The target is a bacterial XRE family transcriptional regulator, possibly one domain of it: MQRFGEKLHALRTMHNMTLKELANHFGFSAHSYIIALESGQKLPSVEFVVGIARLFDVTTDQLLKDELDLELQLENSREQ

The starting antibody Fv, numbered sequentially along each chain: VH: EVQLQQSGAELVKPGASVKLSCTASGFSLRFYAIHWVKQRPEQGLEWIGRIPTVLGIAKYDPKFQGKATITADTSSNSAYLQLSSLTSEDTAVYYCSRPYGRISLYYWGQGTLVTVSA VL: DIQMTQSPSSLSASLGGKVTITCKASQDIYNVLAWYQHKPGKGPRLLIHYSSKLLPGIPSRFSGSGSGRDYSFSISNLEPEDIATYYCLQDYDGITFGGGTKLEIK

Computed backbone of the complex, before any changes:
């Protein structure tokens, strides 16, 4: 799950969300945490991964498995 | 390999509109946002807005709401910046830019000079 | 909107010297700040992201620091190729550039 931060950035920006807006969505003690996740300084908790998966309607595997390309998985989901 | 090729310089009259292009090679606009940035002499750089490729709904800095329109065309693999009701304040170089990883403005086009002159 | 106040607007310094440029944000931006180099006729070049992280291939004589609202950028051992305009950029809430600093080497 080394690509989690880059996938989070991609999902957030695809949905036209700033870092501030995403942090506000998850509660406001979360600002430093979410920024550390996007920058790659920290790895996410299981609860946060589930929260992101629900928010952006993606699977936890799409977020956590570095071999899965987020863009290809989102395109396949849209075709359904 | 990633390249952003911008259209040529424009000389336009006040009150007119202009449409600038930014053509991508080495990647598809279906998967990446394109940002637009204005550079005026003496005023520096200003972010105009971006178009996210998946959602297709552009977002703008409030200063450019109503002035700028950002679109994209997947068939030509190009993004566009349209500037309306041109004034001398719109005389600038305009850049397009693409993200890389966690960085919003990483790859840059060469810039397009727009000159608004009576 | 987050405003970025960059200073100074221009600098003149000697080869081999050191310069420091500052940016102050109107609110906390949690280190989501980048530094760009811009030379005429080219697109800007990213030097530093997340306040202090050098991009691969950027010489170590470039450095950044700061937190909260207050950020600094320094160039040591100035070289002629460093003649450029430098900008900070915040990417925490929207995207806002600082006003820029023109660097000249005398």
């Amino acid at each position: 799950m080394q690509r989690f931060g880059e996938k989070l950035h991609a999902l957030r920006t695809m949905h036209n969300m700033t870092l501030k807006e995403l942090a506000n969505h998850f509660g406001f003690s979360a600002h430093s945490y979410i920024i550390a996740l996007e920058s790659g300084q920290k790895l996410p908790s299981v609860e946060f991964v589930v929260g992101i998966a629900r928010l952006f309607d993606v699977t936890t595997d799409q977020l956590l498995k570095d071999e899965l390309d987020l863009e290809l998985q989102l395109e396949n989901s849209r075709e359904q | 390999e990633v390249q952003l090729q911008q259209s040529g310089a424009e000389l336009v009259k006040p009150g007119a509109s202009v449409k600038l292009s930014c053509t991508a090679s080495g990647f598809s606009l279906r998967f990446y946002a394109i940002h637009w940035v204005k550079q005026r002499p003496e005023q520096g750089l200003e972010w105009i807005g971006r178009i996210p490729t998946v959602l297709g709904i552009a977002k703008y800095d409030p200063k450019f709401q109503g002035k700028a329109t950002i679109t994209a065309d997947t068939s030509s693999n190009s993004a566009y910046l349209q500037l309306s009701s041109l004034t001398s304040e719109d005389t600038a170089v305009y850049y397009c830019s693409r993200p890389y990883g966690r960085i919003s403005l990483y790859y840059w086009g060469q810039g397009t000079l727009v000159t608004v002159s009576a | 909107d987050i405003q970025m106040t960059q200073s100074p607007s221009s600098l003149s310094a000697s080869l081999g010297g050191k310069v420091t440029i500052t940016c102050k944000a109107s609110q906390d931006i949690y280190n989501v700040l980048a530094w760009y180099q811009h030379k005429p006729g080219k697109g800007p070049r990213l030097l530093i992201h997340y306040s202090s992280k050098l991009l691969p291939g950027i010489p170590s004589r470039f450095s950044g620091s700061g937190s909260g609202r207050d950020y600094s950028f320094s160039i040591s051992n100035l070289e002629p190729e460093d003649i450029a305009t430098y900008y900070c950029l915040q990417d925490y809430d929207g995207i806002t550039f600082g006003g820029g600093t023109k660097l000249e080497i005398k």

All structures and binding outcomes here are computational estimates, and none has been measured.

## Heavy 30 and light 50

The first variant swaps R to N at heavy position 30 and Y to K at light position 50. Heavy R30 forms a salt bridge with target E75, and light Y50 rests against target S39. Against the starting design, our first reference, the modelled interaction gets much weaker. No reliable pose emerges, and losing either the charge pair or the ring could be responsible.

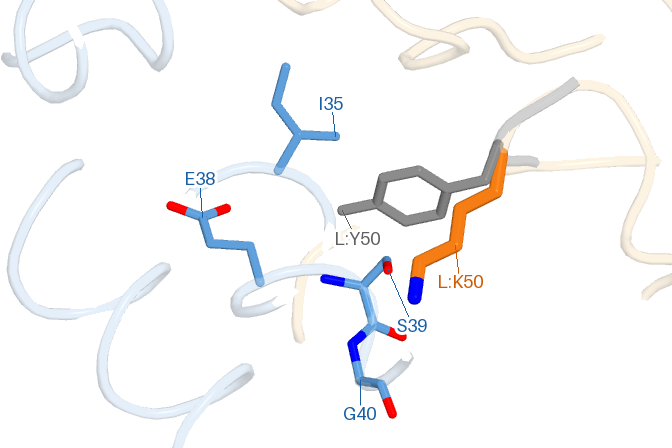
Y to K at light 50, overlaid on the reference pose near target I35, E38 and S39, with the old side chain gray, the new one orange and target residues blue. These views use one predicted model apiece and draw its polar contacts as dashes; the description keeps to bonds found in a majority of the models.

## Heavy 102 and 103

Two heavy swaps come together: R to K at position 102 and I to K at position 103. R102 lies against target E6, E38 and S39 and hydrogen-bonds to the E38 backbone, while I103 only grazes target H9. The variant underperforms badly in silico and cannot be placed confidently. Position 102 stays positive, so that charge alone seems insufficient.

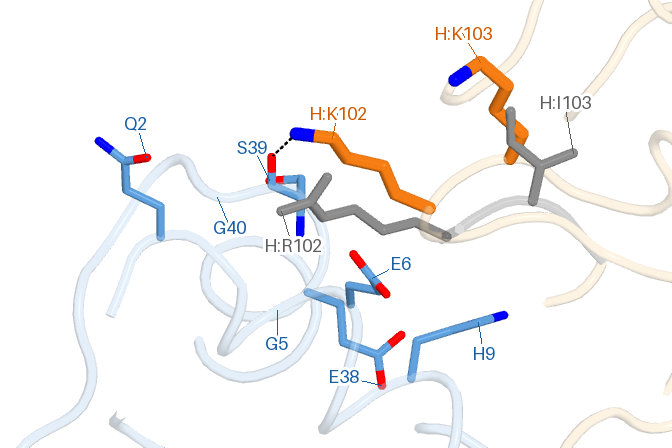
R to K at heavy 102 and I to K at heavy 103, near target E6, H9, E38 and S39.

## Light 32 and 93

The light chain takes V to L at position 32 and D to K at position 93. V32 contacts target L19 and I35; D93 hydrogen-bonds to target T18 and pairs with target K20. This variant is less likely to bind, by the model, and its pose is uncertain. Lysine may repel K20, or leucine may crowd the hydrophobic patch.

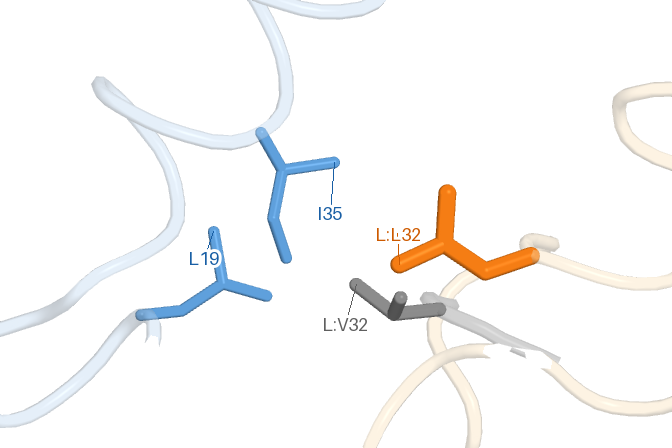
V to L at light 32, beside target L19 and I35.

## Heavy 104 and light 94

Next come S to I at heavy position 104 and G to P at light position 94, where the old residues just brush target H9 and T18, respectively. The result is expected to be a much weaker binder, with no dependable pose. Such light contacts do not explain it, though proline could distort the loop carrying light Y92 and D93.

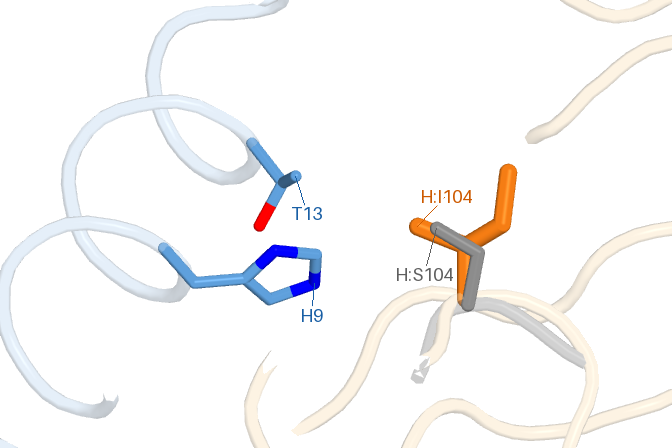
S to I at heavy 104, overlaid on the reference pose near target H9 and T13.

## Heavy 54 and 102

This variant makes two heavy swaps, V to G at position 54 and R to N at position 102. V54 has a backbone hydrogen bond to target R78, and R102 spans target E6, E38 and S39. The modelled interaction gets stronger, and the variant becomes the reference. G54 has no steady contact, while N102 keeps the bond to the E38 backbone and settles against target H9. A compact amide may suit this site, although glycine's flexibility could also contribute.

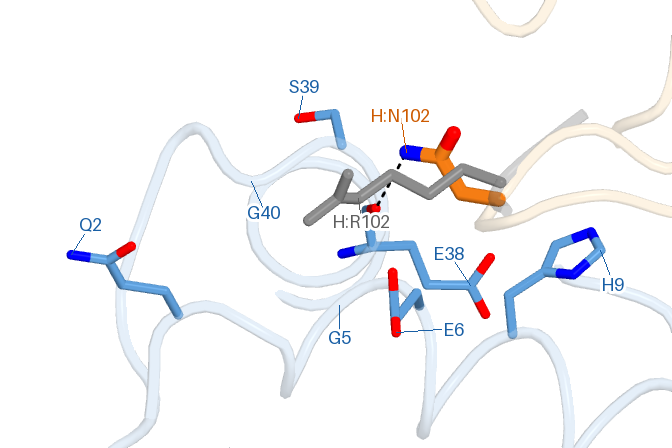
R to N at heavy 102, among target E6, H9, E38 and S39.

## Heavy 102 and light 93

The swaps are N to Q at heavy position 102 and D to N at light position 93. Heavy N102 engages target H9 and E38, and light D93 engages target T18 and K20. Conservative as both look, the variant is far less likely to bind, by the model, and has no convincing pose. Glutamine may overreach the backbone bond, and asparagine cannot make the salt bridge.

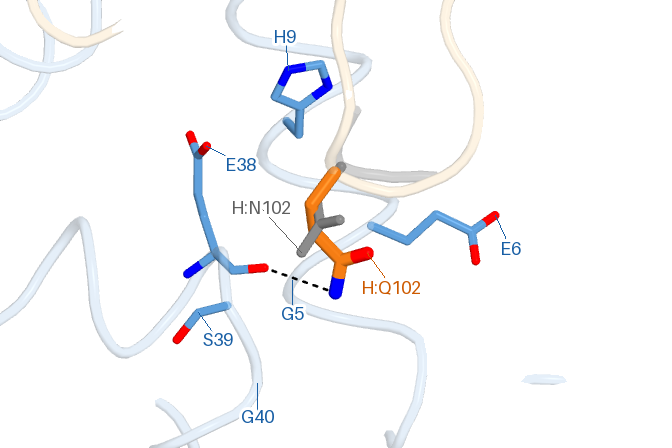
N to Q at heavy 102, near target H9, E38 and S39.

## Heavy 52 and light 94

Here the swaps are P to F at heavy position 52 and G to F at light position 94. The proline sits against target M14 and N16, and the glycine skims target T18. In silico, the variant underperforms by a wide margin. Its pose is unresolved, but one or both sites may lack room for a ring this large.

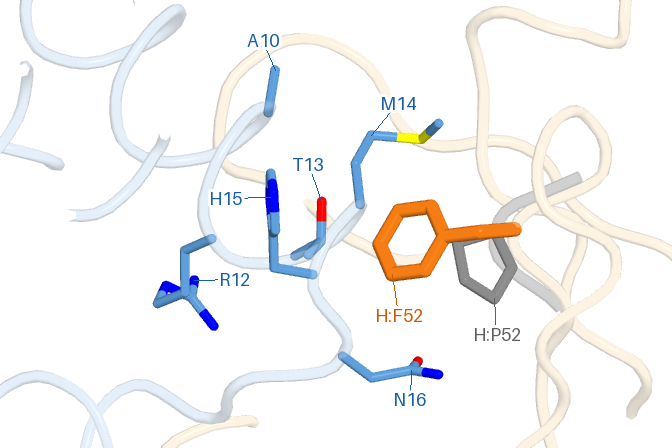
P to F at heavy 52, overlaid on the reference pose near target T13, M14 and N16.

## Heavy 50 and light 92

This pair is R to N at heavy position 50 and Y to E at light position 92. Heavy R50 hydrogen-bonds to target N16. Light Y92 bonds backbone to backbone with target L19 and K20 and covers both, along with I35. The modelled interaction gets far weaker, leaving no trustworthy pose. Glutamate probably replaces that aromatic packing poorly, and asparagine may not reach N16.

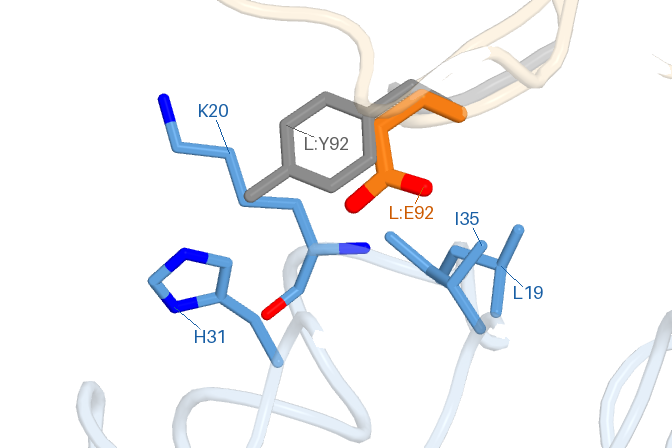
Y to E at light 92, overlaid on the reference pose near target L19, K20, H31 and I35.

## Heavy 31 and 52

The heavy chain takes F to W at position 31, which touches target E71, and P to G at position 52, which touches target M14 and N16. The variant is expected to be a weaker binder. W31 spreads over target D69, L70 and E71, but G52 hardly reaches M14. Heavy P99 gains contact with target H9, while heavy N102 trades its E38 backbone bond for packing, and light Y30 and Y50 lose target I35 and S39. The binder seems to shift at the expense of more useful contacts.

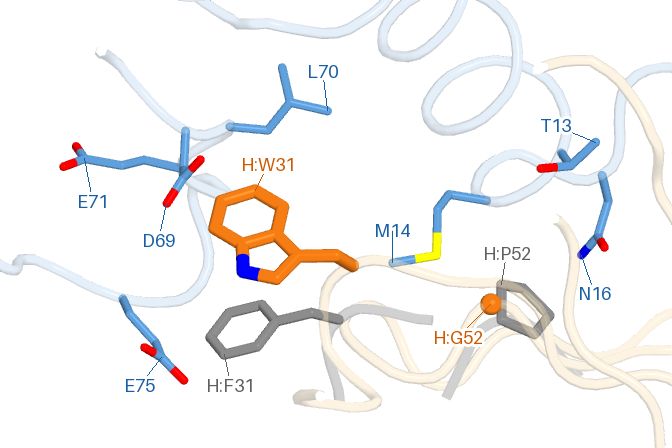
F to W at heavy 31 and P to G at heavy 52, with target M14, N16 and D69 to E71.

## Heavy 31 and light 30

This variant combines F to Y at heavy position 31 with Y to R at light position 30. Heavy F31 contacts target E71; light Y30 lies on target H31 and I35 and hydrogen-bonds to the histidine. By the model, it is much less likely to bind, and no firm pose is found. Losing the light-chain ring is the larger chemical change and the likelier cause, though it is not isolated.

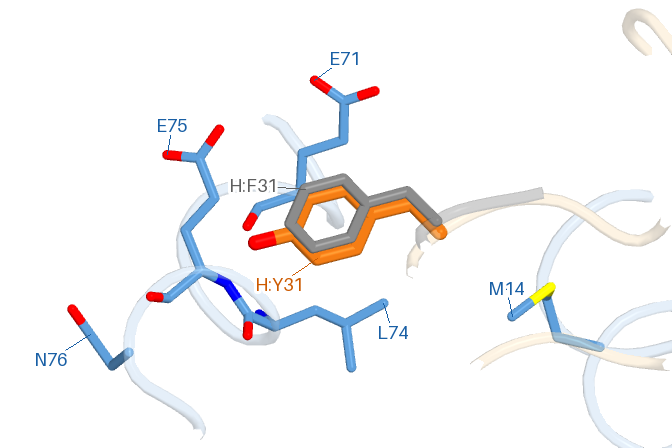
F to Y at heavy 31, overlaid on the reference pose near target M14, E71 and L74.

## Light 30 and 50

The light swaps are Y to R at position 30 and Y to Q at position 50. Between them, these tyrosines cover target H31, I35 and S39. The variant underperforms heavily in silico and has no settled pose. Flexible polar side chains probably cover I35 less well than flat rings do.

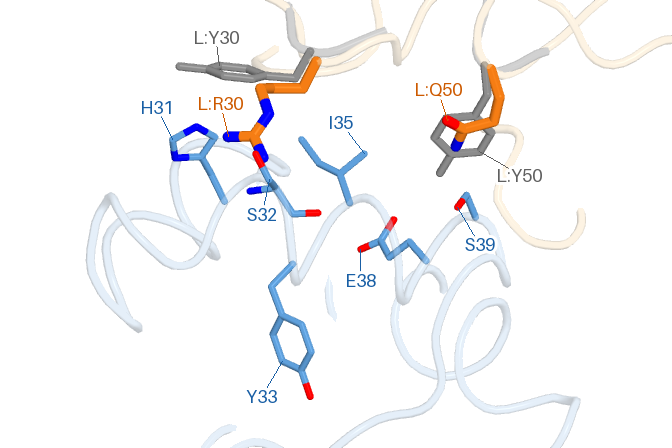
Y to R at light 30 and Y to Q at light 50, overlaid on the reference pose near target H31, I35 and S39.

## Heavy 31 and 52 again

Now the heavy swaps are F to H at position 31, next to target E71, and P to Q at position 52, next to target M14 and N16. The modelled interaction gets weaker. The new histidine only grazes target L72 and L74, while Q52 contacts M14 and bonds to the target T13 backbone. Heavy I57 and S104 lose their hydrogen bonds to target N16 and H9, perhaps because proline was holding its loop in shape.

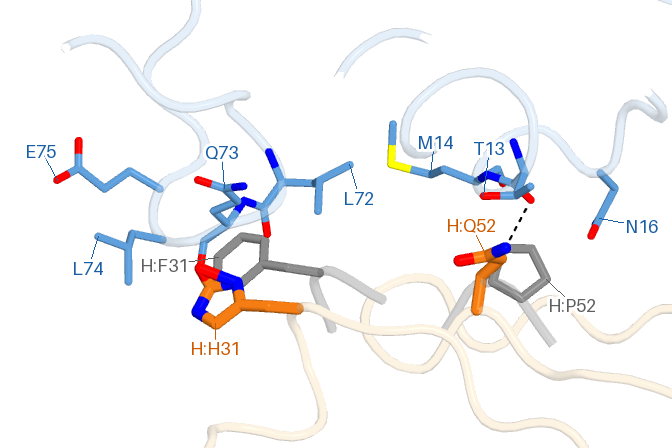
P to Q at heavy 52 and F to H at heavy 31, with target T13, M14, L72 and L74.

## Heavy 57 and 101

The heavy chain takes I to K at position 57 and G to A at position 101. I57 has a backbone hydrogen bond to target N16, and G101 brushes target E6 and H9. The variant outperforms the reference in silico and replaces it. Both positions keep the same contacts, so these do not explain the gain. Lysine may suit an acidic target, or alanine may steady the loop.

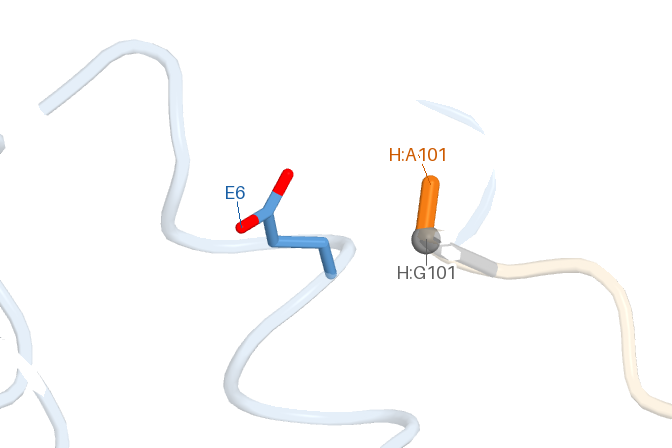
G to A at heavy 101, beside target E6.

## Heavy 59 and 104

These heavy swaps are K to E at position 59 and S to D at position 104. K59 bonds to the target N16 backbone and pairs with target E21, while S104 hydrogen-bonds to target H9. A far weaker binder is expected, and the model finds no secure pose. Repulsion between heavy E59 and target E21 is a plausible cause, though the aspartate may share the blame.

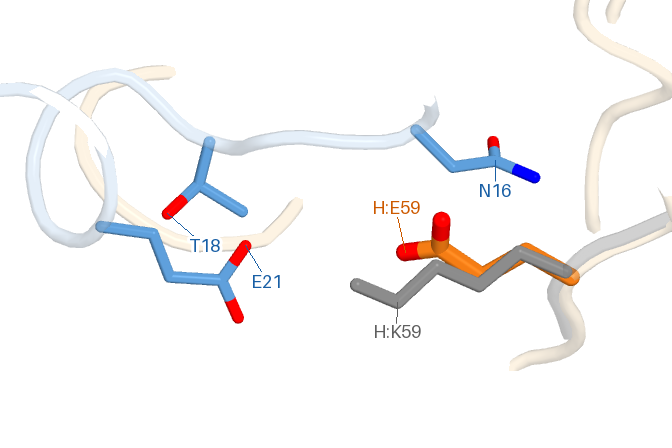
K to E at heavy 59, overlaid on the reference pose near target N16, T18 and E21.

## Heavy 52 and light 94 again

The variant carries P to D at heavy position 52, against target M14 and N16, and G to S at light position 94, at the edge of target T18. The modelled interaction gets much weaker, with no clear pose. Every replacement tried at either position has accompanied a loss, suggesting that proline and glycine help shape their loops.

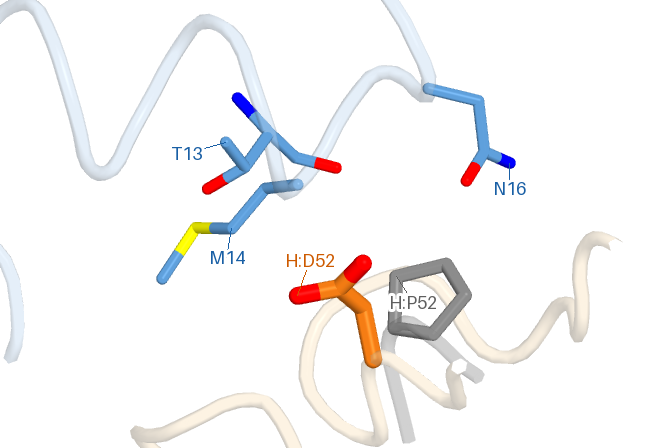
P to D at heavy 52, near target T13, M14 and N16.

## Heavy 55 and light 92

The swaps are L to A at heavy position 55 and Y to D at light position 92. Heavy L55 contacts target M14 and H15, and light Y92 engages target L19, K20, H31 and I35. The model rates this variant far less likely to bind and cannot position it reliably. Both swaps remove nonpolar surface, probably leaving M14 and the L19 and I35 patch poorly covered.

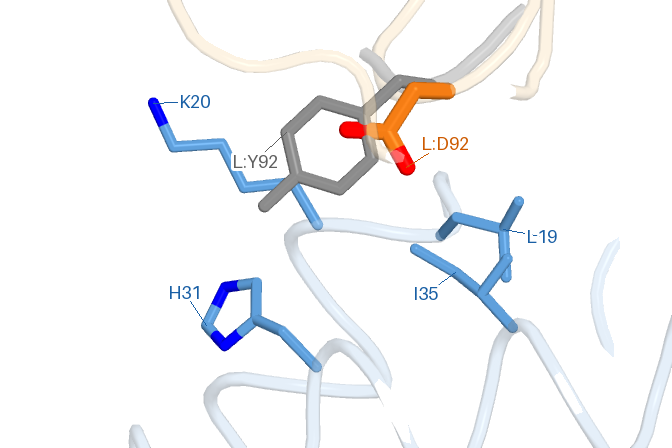
Y to D at light 92, overlaid on the reference pose near target L19, K20, H31 and I35.

## Heavy 31 and 99

The heavy chain takes F to K at position 31 and P to D at position 99. In the current reference, F31 rests on target L74 and P99 has no steady contact. The variant is expected to be a stronger binder, and both swaps are kept. K31 only skims target M14 and L72. D99 hydrogen-bonds to target H9 as heavy S104 loses that bond, and heavy A101 now sits against target E6. Aspartate may be the better partner for H9, though lysine's effect cannot be separated.

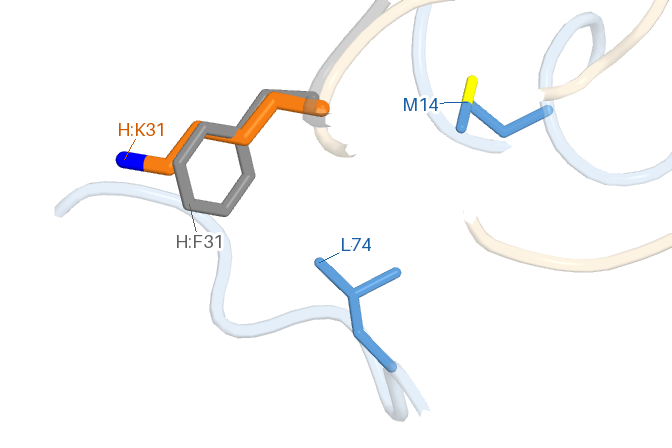
F to K at heavy 31, near target M14 and L74.

## What this target wants

The last variant is the best overall, with a confident modelled interface, and it far outperforms the start in silico: VH: EVQLQQSGAELVKPGASVKLSCTASGFSLRKYAIHWVKQRPEQGLEWIGRIPTGLGKAKYDPKFQGKATITADTSSNSAYLQLSSLTSEDTAVYYCSRDYANISLYYWGQGTLVTVSA VL: DIQMTQSPSSLSASLGGKVTITCKASQDIYNVLAWYQHKPGKGPRLLIHYSSKLLPGIPSRFSGSGSGRDYSFSISNLEPEDIATYYCLQDYDGITFGGGTKLEIK

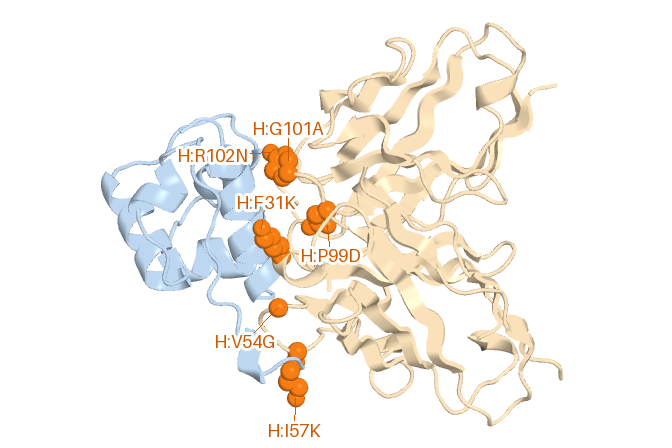
The whole final complex, with the target pale blue, the binder pale orange and side chains that differ from the start as orange spheres.

All six retained swaps are in the heavy chain: K31, G54, K57, D99, A101 and N102. Swaps were always tried in pairs, so each preference below is an inference.

On the light chain, the predictions favor tyrosines at 30, 50 and 92 and a compact valine at 32, together covering target L19, H31, I35 and S39. Light Y92 also supplies backbone bonds to target L19 and K20. That lysine is best met by an acid at light 93, with light Q27 adding a hydrogen bond.

On the heavy chain, they favor P52 and a hydrophobic L55 against target M14, hydrogen bonds to target N16 from R50 and the backbone of 57, and a positive K59 opposite target E21. Around target E6, H9 and E38, the preferred set is short: aspartate at 99, alanine at 101 and asparagine at 102. Heavy 31 does not appear to need a ring, and the contact between heavy 54 and target R78 seems dispensable.

The predictions argue against replacing the three light-chain tyrosines with charged or amide side chains, removing or reversing the charges facing target K20 and E21, and disturbing heavy P52 or light G94.